# A nanobody against a bacterial GCN5-related N-acetyltransferase

The target was a bacterial GCN5-related N-acetyltransferase, or possibly one domain of it. Its site combined the N-terminal segment, including a strand from I5 to R8, with a helical face from M104 to Q115.

Target sequence: MAIDIVIRDAEKKDLAAVIKIDADISIGVYGSVVDKKAYWQEIFDYYVLREKDKRVFLVAEEGGEVAGFIVGEARAWEFGSPLCGWVFAVEVSPARRTHGVGQMLFKAICDKLRQTGVSTIRTMVETDNKVTLSFYRSQGMRTGKHIELEMQI

Starting nanobody: QVQLVESGGGLVQAGGSLRLACIASGRISDIFLMAWFRQAPGKEREFVAAIYLASGNTYYGESVKGRFTISRDNAKNTVYLQMNRLKPEDTAVYFCAASERYLQNTSREKYYRFWGQGTQVTVSS

Folding the sequences together gives this model.
């Protein structure tokens, strides 16, 4: 029983699957996000439905079904530095986590971001999200030199 | 739409070398990897080699590993296949292929959407 995993660009048809995967994983994780359909529609409008940009939204197919996704972009980081690749969502269906889907998604988005000319990948992980942190560390990411600061305005 | 054009095929004596080139044009930014496949008369198409264009990672079929080298020149949108120590069994039409998908198994020809017309390689004994 060989199951091929294939990574491709997300398309409009993938929205329902993305919403379902996120719902299965992130009970209460976003806190203030009340309408997840509207939220993901906005993310799709920006990262999937726009043309020719350094924005990347990839999905993994396993056996013809969407098994996970990853989202990123090439963006400015700090004055005087080259652009960097930013990865800000990676989710894999819980039923498929042992199939290597996450690693393939990460390798694929690195390739896409590398094609934009960046050589550094960055992300942020909530301090309590040990699973996601462990995943990024397993891919070779390490704590950087910057601290996140926030304020309500 | 991606177009692929092979060149460099020909007749060579066993033990010799030949270098194939595949020039890609069109929407090349959509392509994750390019590959070579070959088909001898009366046989099924066989995976030869693949390369991921951004990372440079390479993969080879067992029958050519150690003798063939796939490489890329992204500035020229070209992928090369250096074929050394050629054998009569390497005689085939060699096809360049490309995929807009990142593949777990690069040898699966069904995931390569774009194909060249092929170039003949003949190895005489």
């Amino acid at each position: 029983m060989a199951i091929d995993i294939v990574i491709r660009d997300a398309e409009k048809k993938d929205l329902a699957a993305v919403i379902k995967i996120d719902a299965d994983i992130s009970i209460g994780v976003y806190g203030s996000v009340v309408d997840k359909k509207a939220y993901w529609q906005e993310i799709f409008d920006y990262y999937v439905l726009r043309e020719k940009d350094k924005r990347v939204f990839l999905v993994a197919e396993e056996g013809g079904e969407v098994a996970g996704f990853i989202v990123g972009e090439a963006r400015a980081w700090e004055f005087g530095s080259p652009l960097c690749g930013w990865v800000f969502a990676v989710e894999v269906s819980p039923a498929r986590r042992t199939h290597g889907v996450g690693q393939m998604l990460f390798k694929a988005i690195c390739d896409k971001l590398r094609q934009t000319g960046v050589s550094t990948i960055r992300t942020m992980v909530e301090t309590d999200n040990k699973v996601t942190l462990s995943f990024y560390r397993s891919q070779g990411m390490r704590t950087g030199k910057h601290i996140e600061l926030e304020m309500q305005i | 739409q991606v177009q692929l054009v092979e060149s460099g095929g020909g007749l060579v004596q066993a033990g010799g070398s030949l270098r194939l080139a595949c020039i890609a044009s069109g929407r090349i930014s959509d392509i994750f990897l390019m590959a070579w496949f070959r088909q001898a008369p009366g046989k099924e198409r066989e995976f030869v080699a693949a390369i991921y264009l951004a990372s440079g990672n390479t993969y080879y079929g067992e029958s050519v590993k150690g003798r063939f080298t796939i490489s890329r020149d992204n500035a020229k949108n070209t992928v090369y296949l250096q074929m050394n120590r050629l054998k009569p069994e390497d005689t085939a039409v060699y096809f360049c292929a490309a995929s807009e998908r990142y593949l777990q198994n690069t040898s699966r020809e069904k995931y390569y959407r774009f194909w060249g017309q092929g170039t003949q390689v003949t190895v005489s004994s």

All structures and binding effects were computed rather than measured, and could be mistaken. Numbering ran sequentially along each chain, with no antibody scheme. Each candidate was made from and compared with the template, the best design up to that point.

At the outset, the binder's CDR3 lay along the target strand, sharing backbone hydrogen bonds with I5 and I7, while CDR1 and CDR2 met the helix.

## CDR2 beside the helix

As the model saw it, Y to S at position 52 with A to F at position 54 was a large loss for binding. Binder Y52 had only grazed target D111, and A54 had rested against it. The candidate had no reliable pose. A phenyl ring may have been too bulky where a methyl group fitted, but removing the tyrosine could also have been responsible.

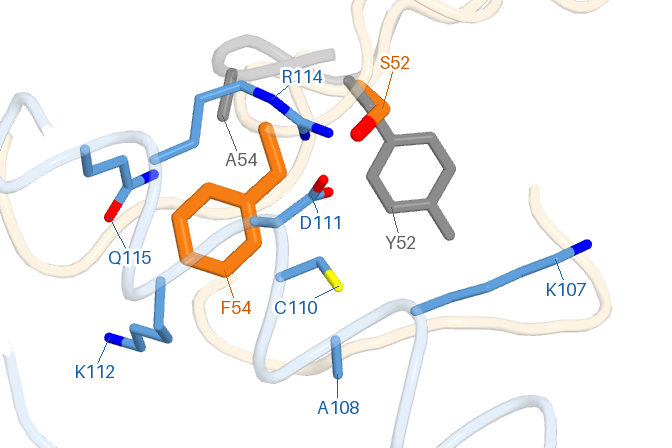
Y to S at position 52 and A to F at position 54, laid onto the template's pose near target K107, D111 and R114, with old side chains gray, new ones orange and target residues blue. The close-ups each come from a single predicted structure, whose polar contacts are dashed; the discussion ignores those that don't recur across predictions.

Given Y to L at position 52 and S to A at position 55, the model expected much diminished binding. Both original residues had brushed target D111, and S55 also R114. No convincing pose emerged, and such light contacts did not explain why.

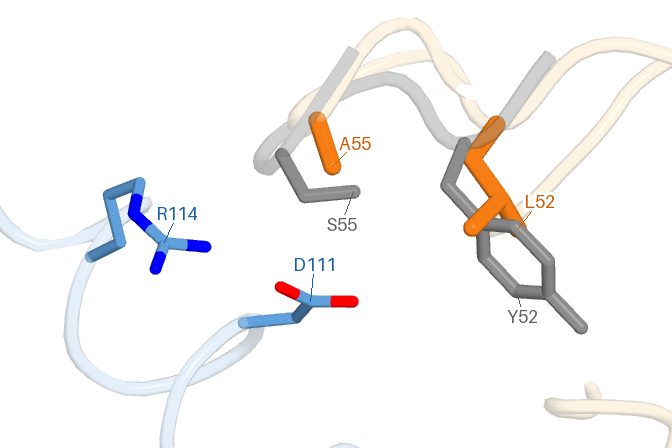
Y to L at position 52 and S to A at position 55, near target D111 and R114.

## CDR3 along the strand, and the flanking loops

The predicted binding outcome for A to T at position 54 with R to I at position 101 was a large loss against the template. Binder R101 had lain against target V6 and R8 and formed a salt bridge with E61. The candidate could not be placed with confidence. Both replacements were beta-branched, adding bulk near the backbone, and either might have crowded the interface.

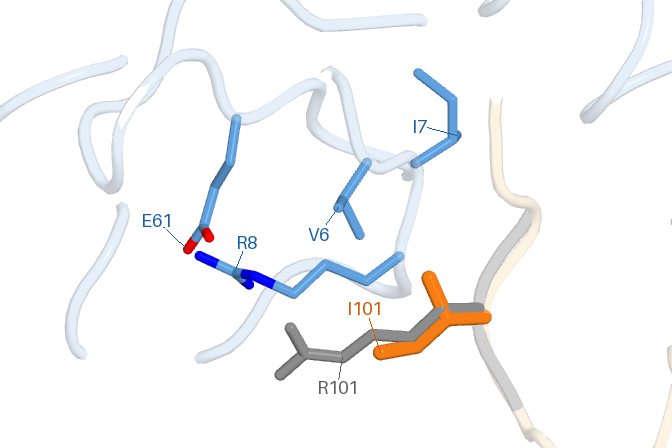
R to I at position 101, near target V6, I7, R8 and E61.

What S to R at position 29 and R to K at position 101 did to predicted binding was strengthen it. Binder K101 still lay against target V6, giving up the E61 salt bridge but also the close approach to R8, a like charge. R29 only skimmed target D53, K112 and Q115. Reduced repulsion may have helped, though neither change was isolated. Both entered the template.

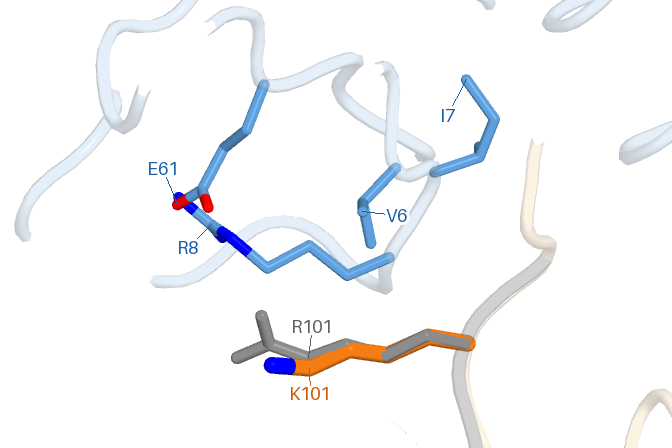
R to K at position 101, near target V6, I7, R8 and E61.

In the model's view, Y to I at position 52 with Y to D at position 102 was a severe loss for binding. Binder Y102 had bridged the site, its backbone bonded to target I7 and its ring against I7, M104, K107 and A108. No dependable pose remained. A short, charged aspartate would suit that largely nonpolar patch poorly, although position 52 shared the suspicion.

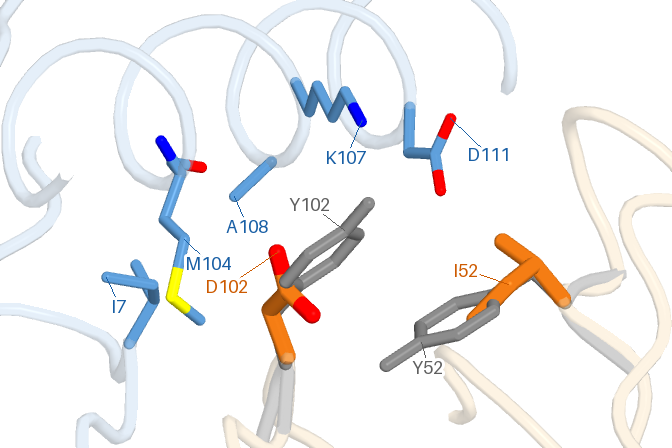
Y to I at position 52 and Y to D at position 102, laid onto the template's pose near target I7, M104, K107, A108 and D111.

## CDR1 and the charged margins

With I to L at position 31, the model expected essentially unaltered binding. The hydrogen bond to target Q115 came from the binder's backbone and survived the exchange. Neighbouring F32 regained a contact with target L58 that it had made in the starting design, but the template was retained.

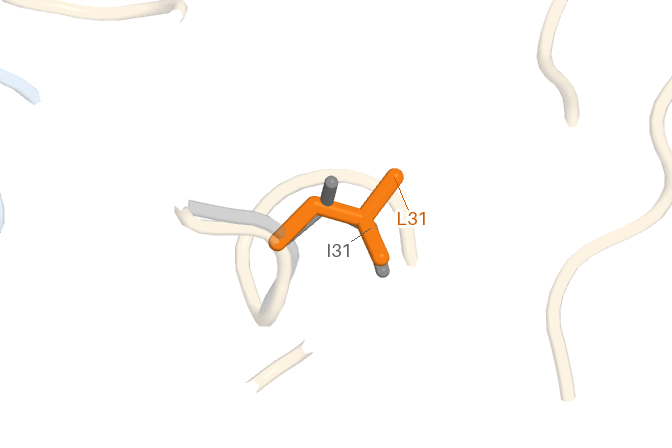
I to L at position 31, with no target residue close enough to be drawn.

For R to S at position 29 with Y to D at position 111, the computed binding outcome was a large loss. Binder Y111 had hydrogen-bonded to target D4 and lain against D4 and V6, whereas R29 had touched the target only lightly. The candidate found no trustworthy pose. Replacing the ring with an acid facing another acid was a plausible cause, though it was not tested alone.

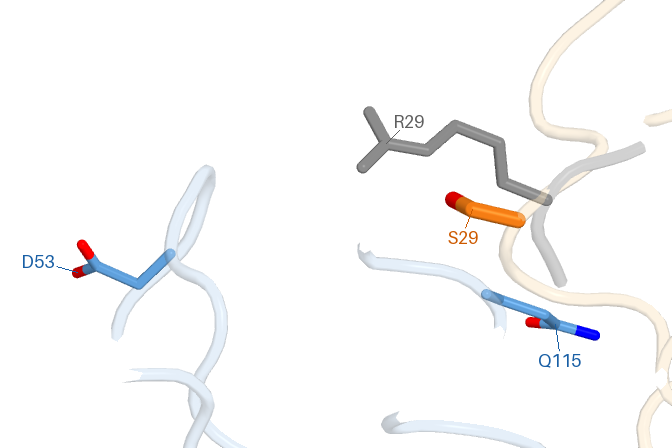
R to S at position 29, near target D53 and Q115.

The modelled effect of F to Y at position 32 with Y to E at position 52 was to weaken binding greatly. Binder F32 had nestled against target A108, D111 and K112, but Y32 kept only K112. E52 formed a salt bridge with target K107 while coming close to the like charge of D111. The binder also lost the I31 bond to target Q115 and the A54 contact with target R114. The added hydroxyl or the acid may have displaced the loops from the helix.

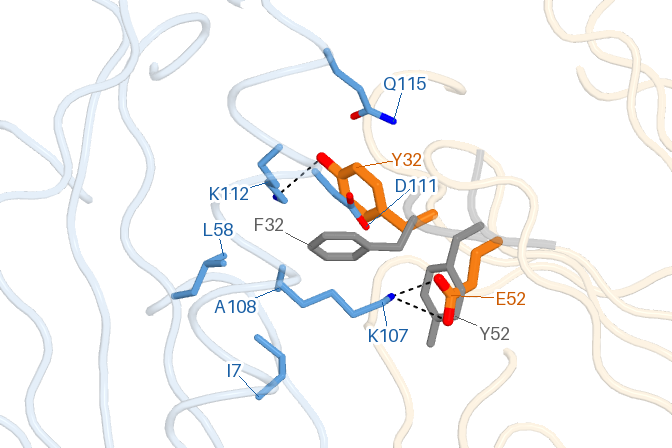
F to Y at position 32 and Y to E at position 52, near target L58, K107, A108, D111 and K112.

## Loop backbones at the strand and helix

By the model's reckoning, K to P at position 101 was a large loss for binding. The lysine had lain against target V6, and this single change left no credible pose. Proline restricts the backbone and lacks an amide hydrogen, so it may have distorted the stretch where binder Y102 paired with the target strand.

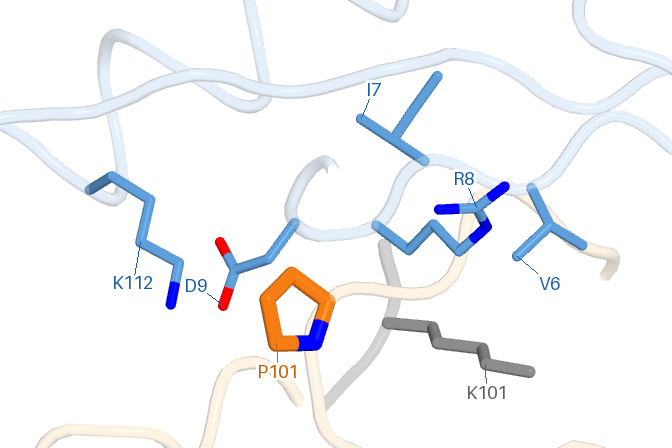
K to P at position 101, laid onto the template's pose near target V6, I7 and R8.

Given I to L at position 31 and L to P at position 53, the model expected improved binding. Binder L31 kept the backbone bond to target Q115, and position 53 made no lasting target contact before or after. Elsewhere, the binder's D30 backbone gained a hydrogen bond to target K112, and F32 reached target L58. Since L31 alone had been neutral, the proline appeared to make the difference, alone or together with it, perhaps by shaping CDR2 and the adjacent CDR1. Both changes were carried forward.

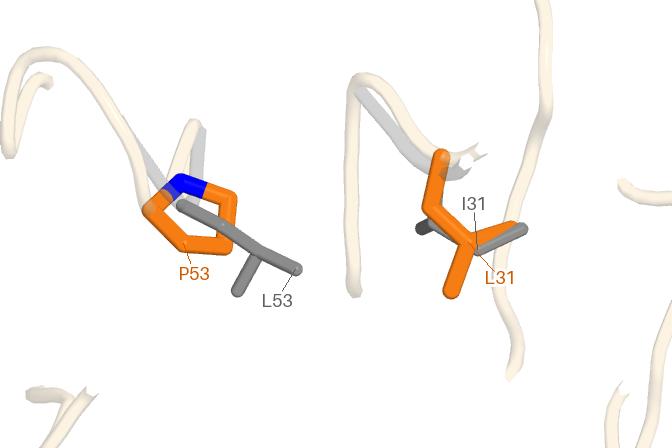
I to L at position 31 and L to P at position 53, with no target residue close enough to be drawn.

Against this new template, the predicted binding outcome for R to S at position 29 with L to I at position 31 was a large loss. Both positions kept the backbone hydrogen bonds they had in the template, 29 to target K112 and 31 to target Q115, but binder D30 lost its bond to K112. CDR1 may have shifted subtly, although the contacts hardly accounted for so large an effect.

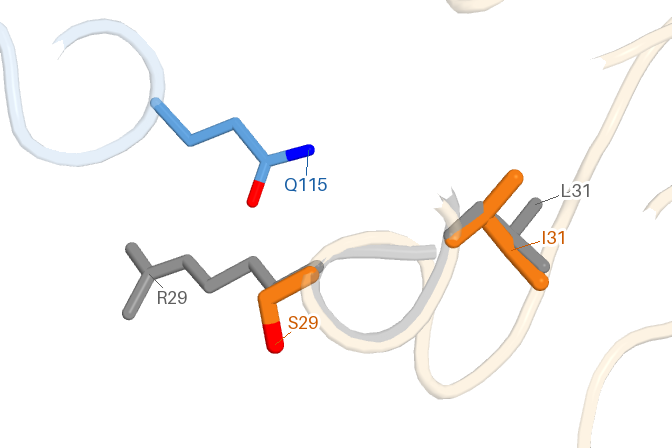
R to S at position 29 and L to I at position 31, near target Q115.

What R to K at position 29 and L to Y at position 103 did to computed binding was weaken it sharply. Binder K29 kept the backbone bond to target K112, and Y103 lay against target V6 as the leucine had. However, binder Q104 lost both its hydrogen bonding and its packing with target I5, while K101 moved against target R8. The larger ring may have pried CDR3 from the strand, though a role for K29 could not be excluded.

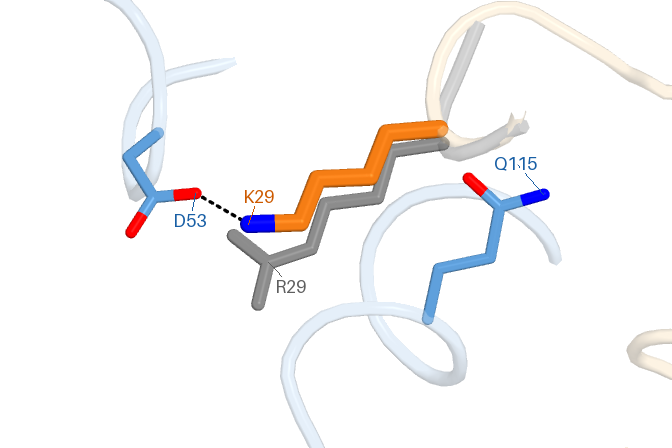
R to K at position 29, near target D53 and Q115.

As the model had it, S to G at position 55 with K to R at position 101 was a heavy loss for binding. Binder S55 had grazed target D111 and R114, and K101 had met V6. No reliable pose was found. Glycine may have loosened CDR2, or arginine may have renewed the repulsion with target R8. The starting design had docked with R101, so arginine was not prohibitive in every setting.

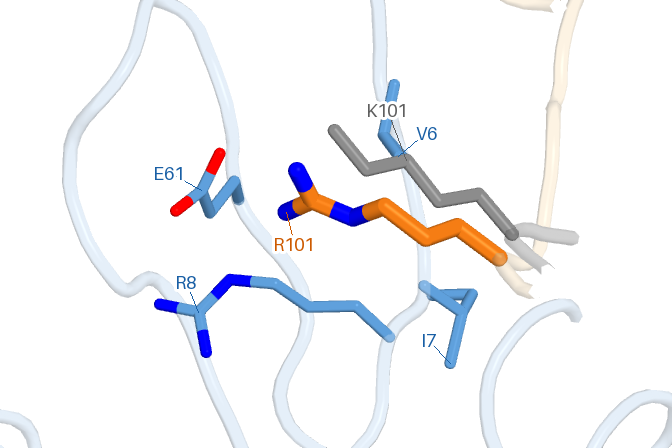
K to R at position 101, laid onto the template's pose near target V6, R8 and E61.

## The target's N-terminus and helical face

With Q to N at position 104, the model expected improved binding. Binder N104 preserved the glutamine's hydrogen bonds to the backbone of target I5 and its packing against I5 and M104. It added a hydrogen bond to the backbone of target I3 and a contact with D4. One methylene shorter, the side chain apparently held its amide where it could serve both backbone sites. The change joined the template.

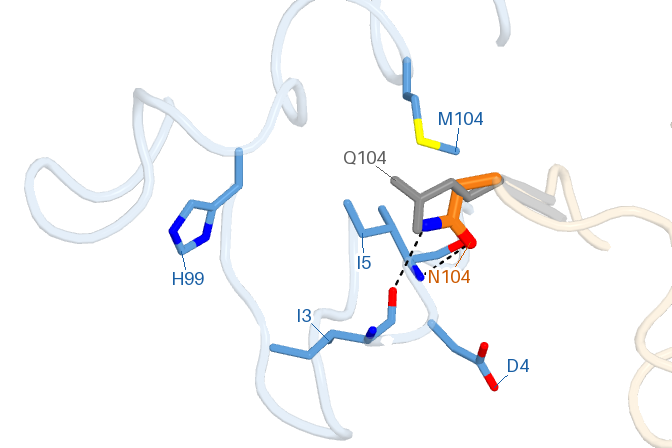
Q to N at position 104, near target I3, D4, I5 and M104.

The modelled binding outcome for L to Q at position 31 with Y to D at position 102 was a large loss. Binder L31 had bonded to target Q115 through its backbone, and Y102 had spanned strand and helix. Like the earlier candidate with D102, this one had no convincing pose. The repetition pointed to the missing ring or the new charge, although neither candidate isolated that change.

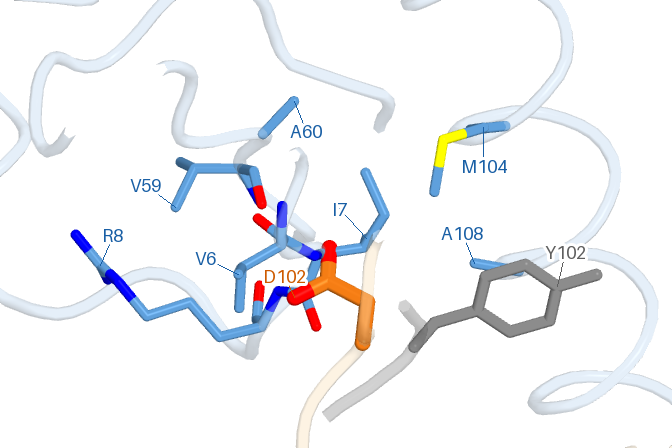
Y to D at position 102, laid onto the template's pose near target I7, M104 and A108.

The predicted effect of Y to K at position 52 was to weaken binding. Like the tyrosine, the lysine only brushed target D111, forming no salt bridge, and binder A54 lost its contact with target R114. Every candidate that replaced Y52 had fared worse, and this one isolated the position. The ring may therefore have supported the binder's loops despite its slight contact with the target.

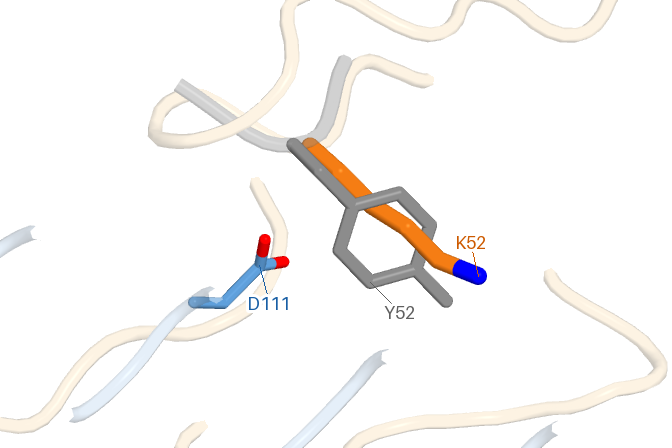
Y to K at position 52, near target D111.

## What the target asked of a binder

The best design carried R29, L31, P53, K101 and N104 in place of the starting residues. It had a confidently modelled interface and far better predicted binding than the starting nanobody.

Final nanobody: QVQLVESGGGLVQAGGSLRLACIASGRIRDLFLMAWFRQAPGKEREFVAAIYPASGNTYYGESVKGRFTISRDNAKNTVYLQMNRLKPEDTAVYFCAASEKYLNNTSREKYYRFWGQGTQVTVSS

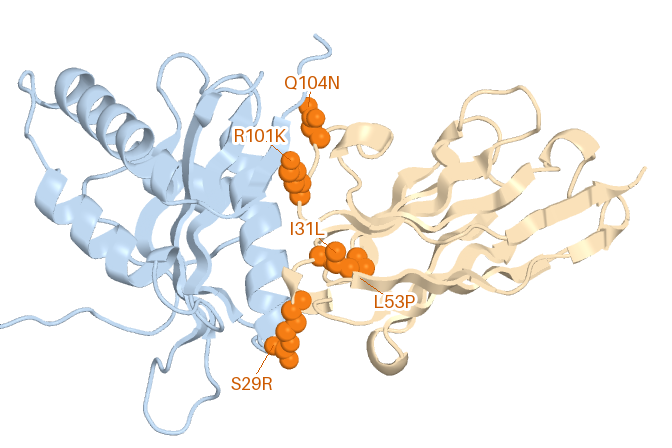
The whole final complex, with the target pale blue, the binder pale orange and side chains that differ from the start shown as orange spheres.

Along the target strand, the predictions favored a CDR3 that paired backbone to backbone with I5 and I7. The binder's position 102 suited an aromatic ring covering target I7, M104, K107 and A108, and position 104 a short amide reaching the backbone of target I3 and I5. Binder K101 and L103 lay against target V6. Target D4 was met by salt bridges from binder R108 and K110, neither of which was varied, and a hydrogen bond from binder Y111.

On the helix side, the favored design set binder F32 against target L58, A108, D111 and K112, the small A54 against target D111 and R114, and the L31 backbone against target Q115. The binder's R29, Y52 and P53 also appeared worth keeping, despite little side-chain contact with the target.

The predictions argued directly against proline at binder position 101 and lysine at 52. Paired changes gave less certain warnings against acids at 52, 102 and 111, extra bulk at 54 and 103, and a hydroxyl on the ring at 32.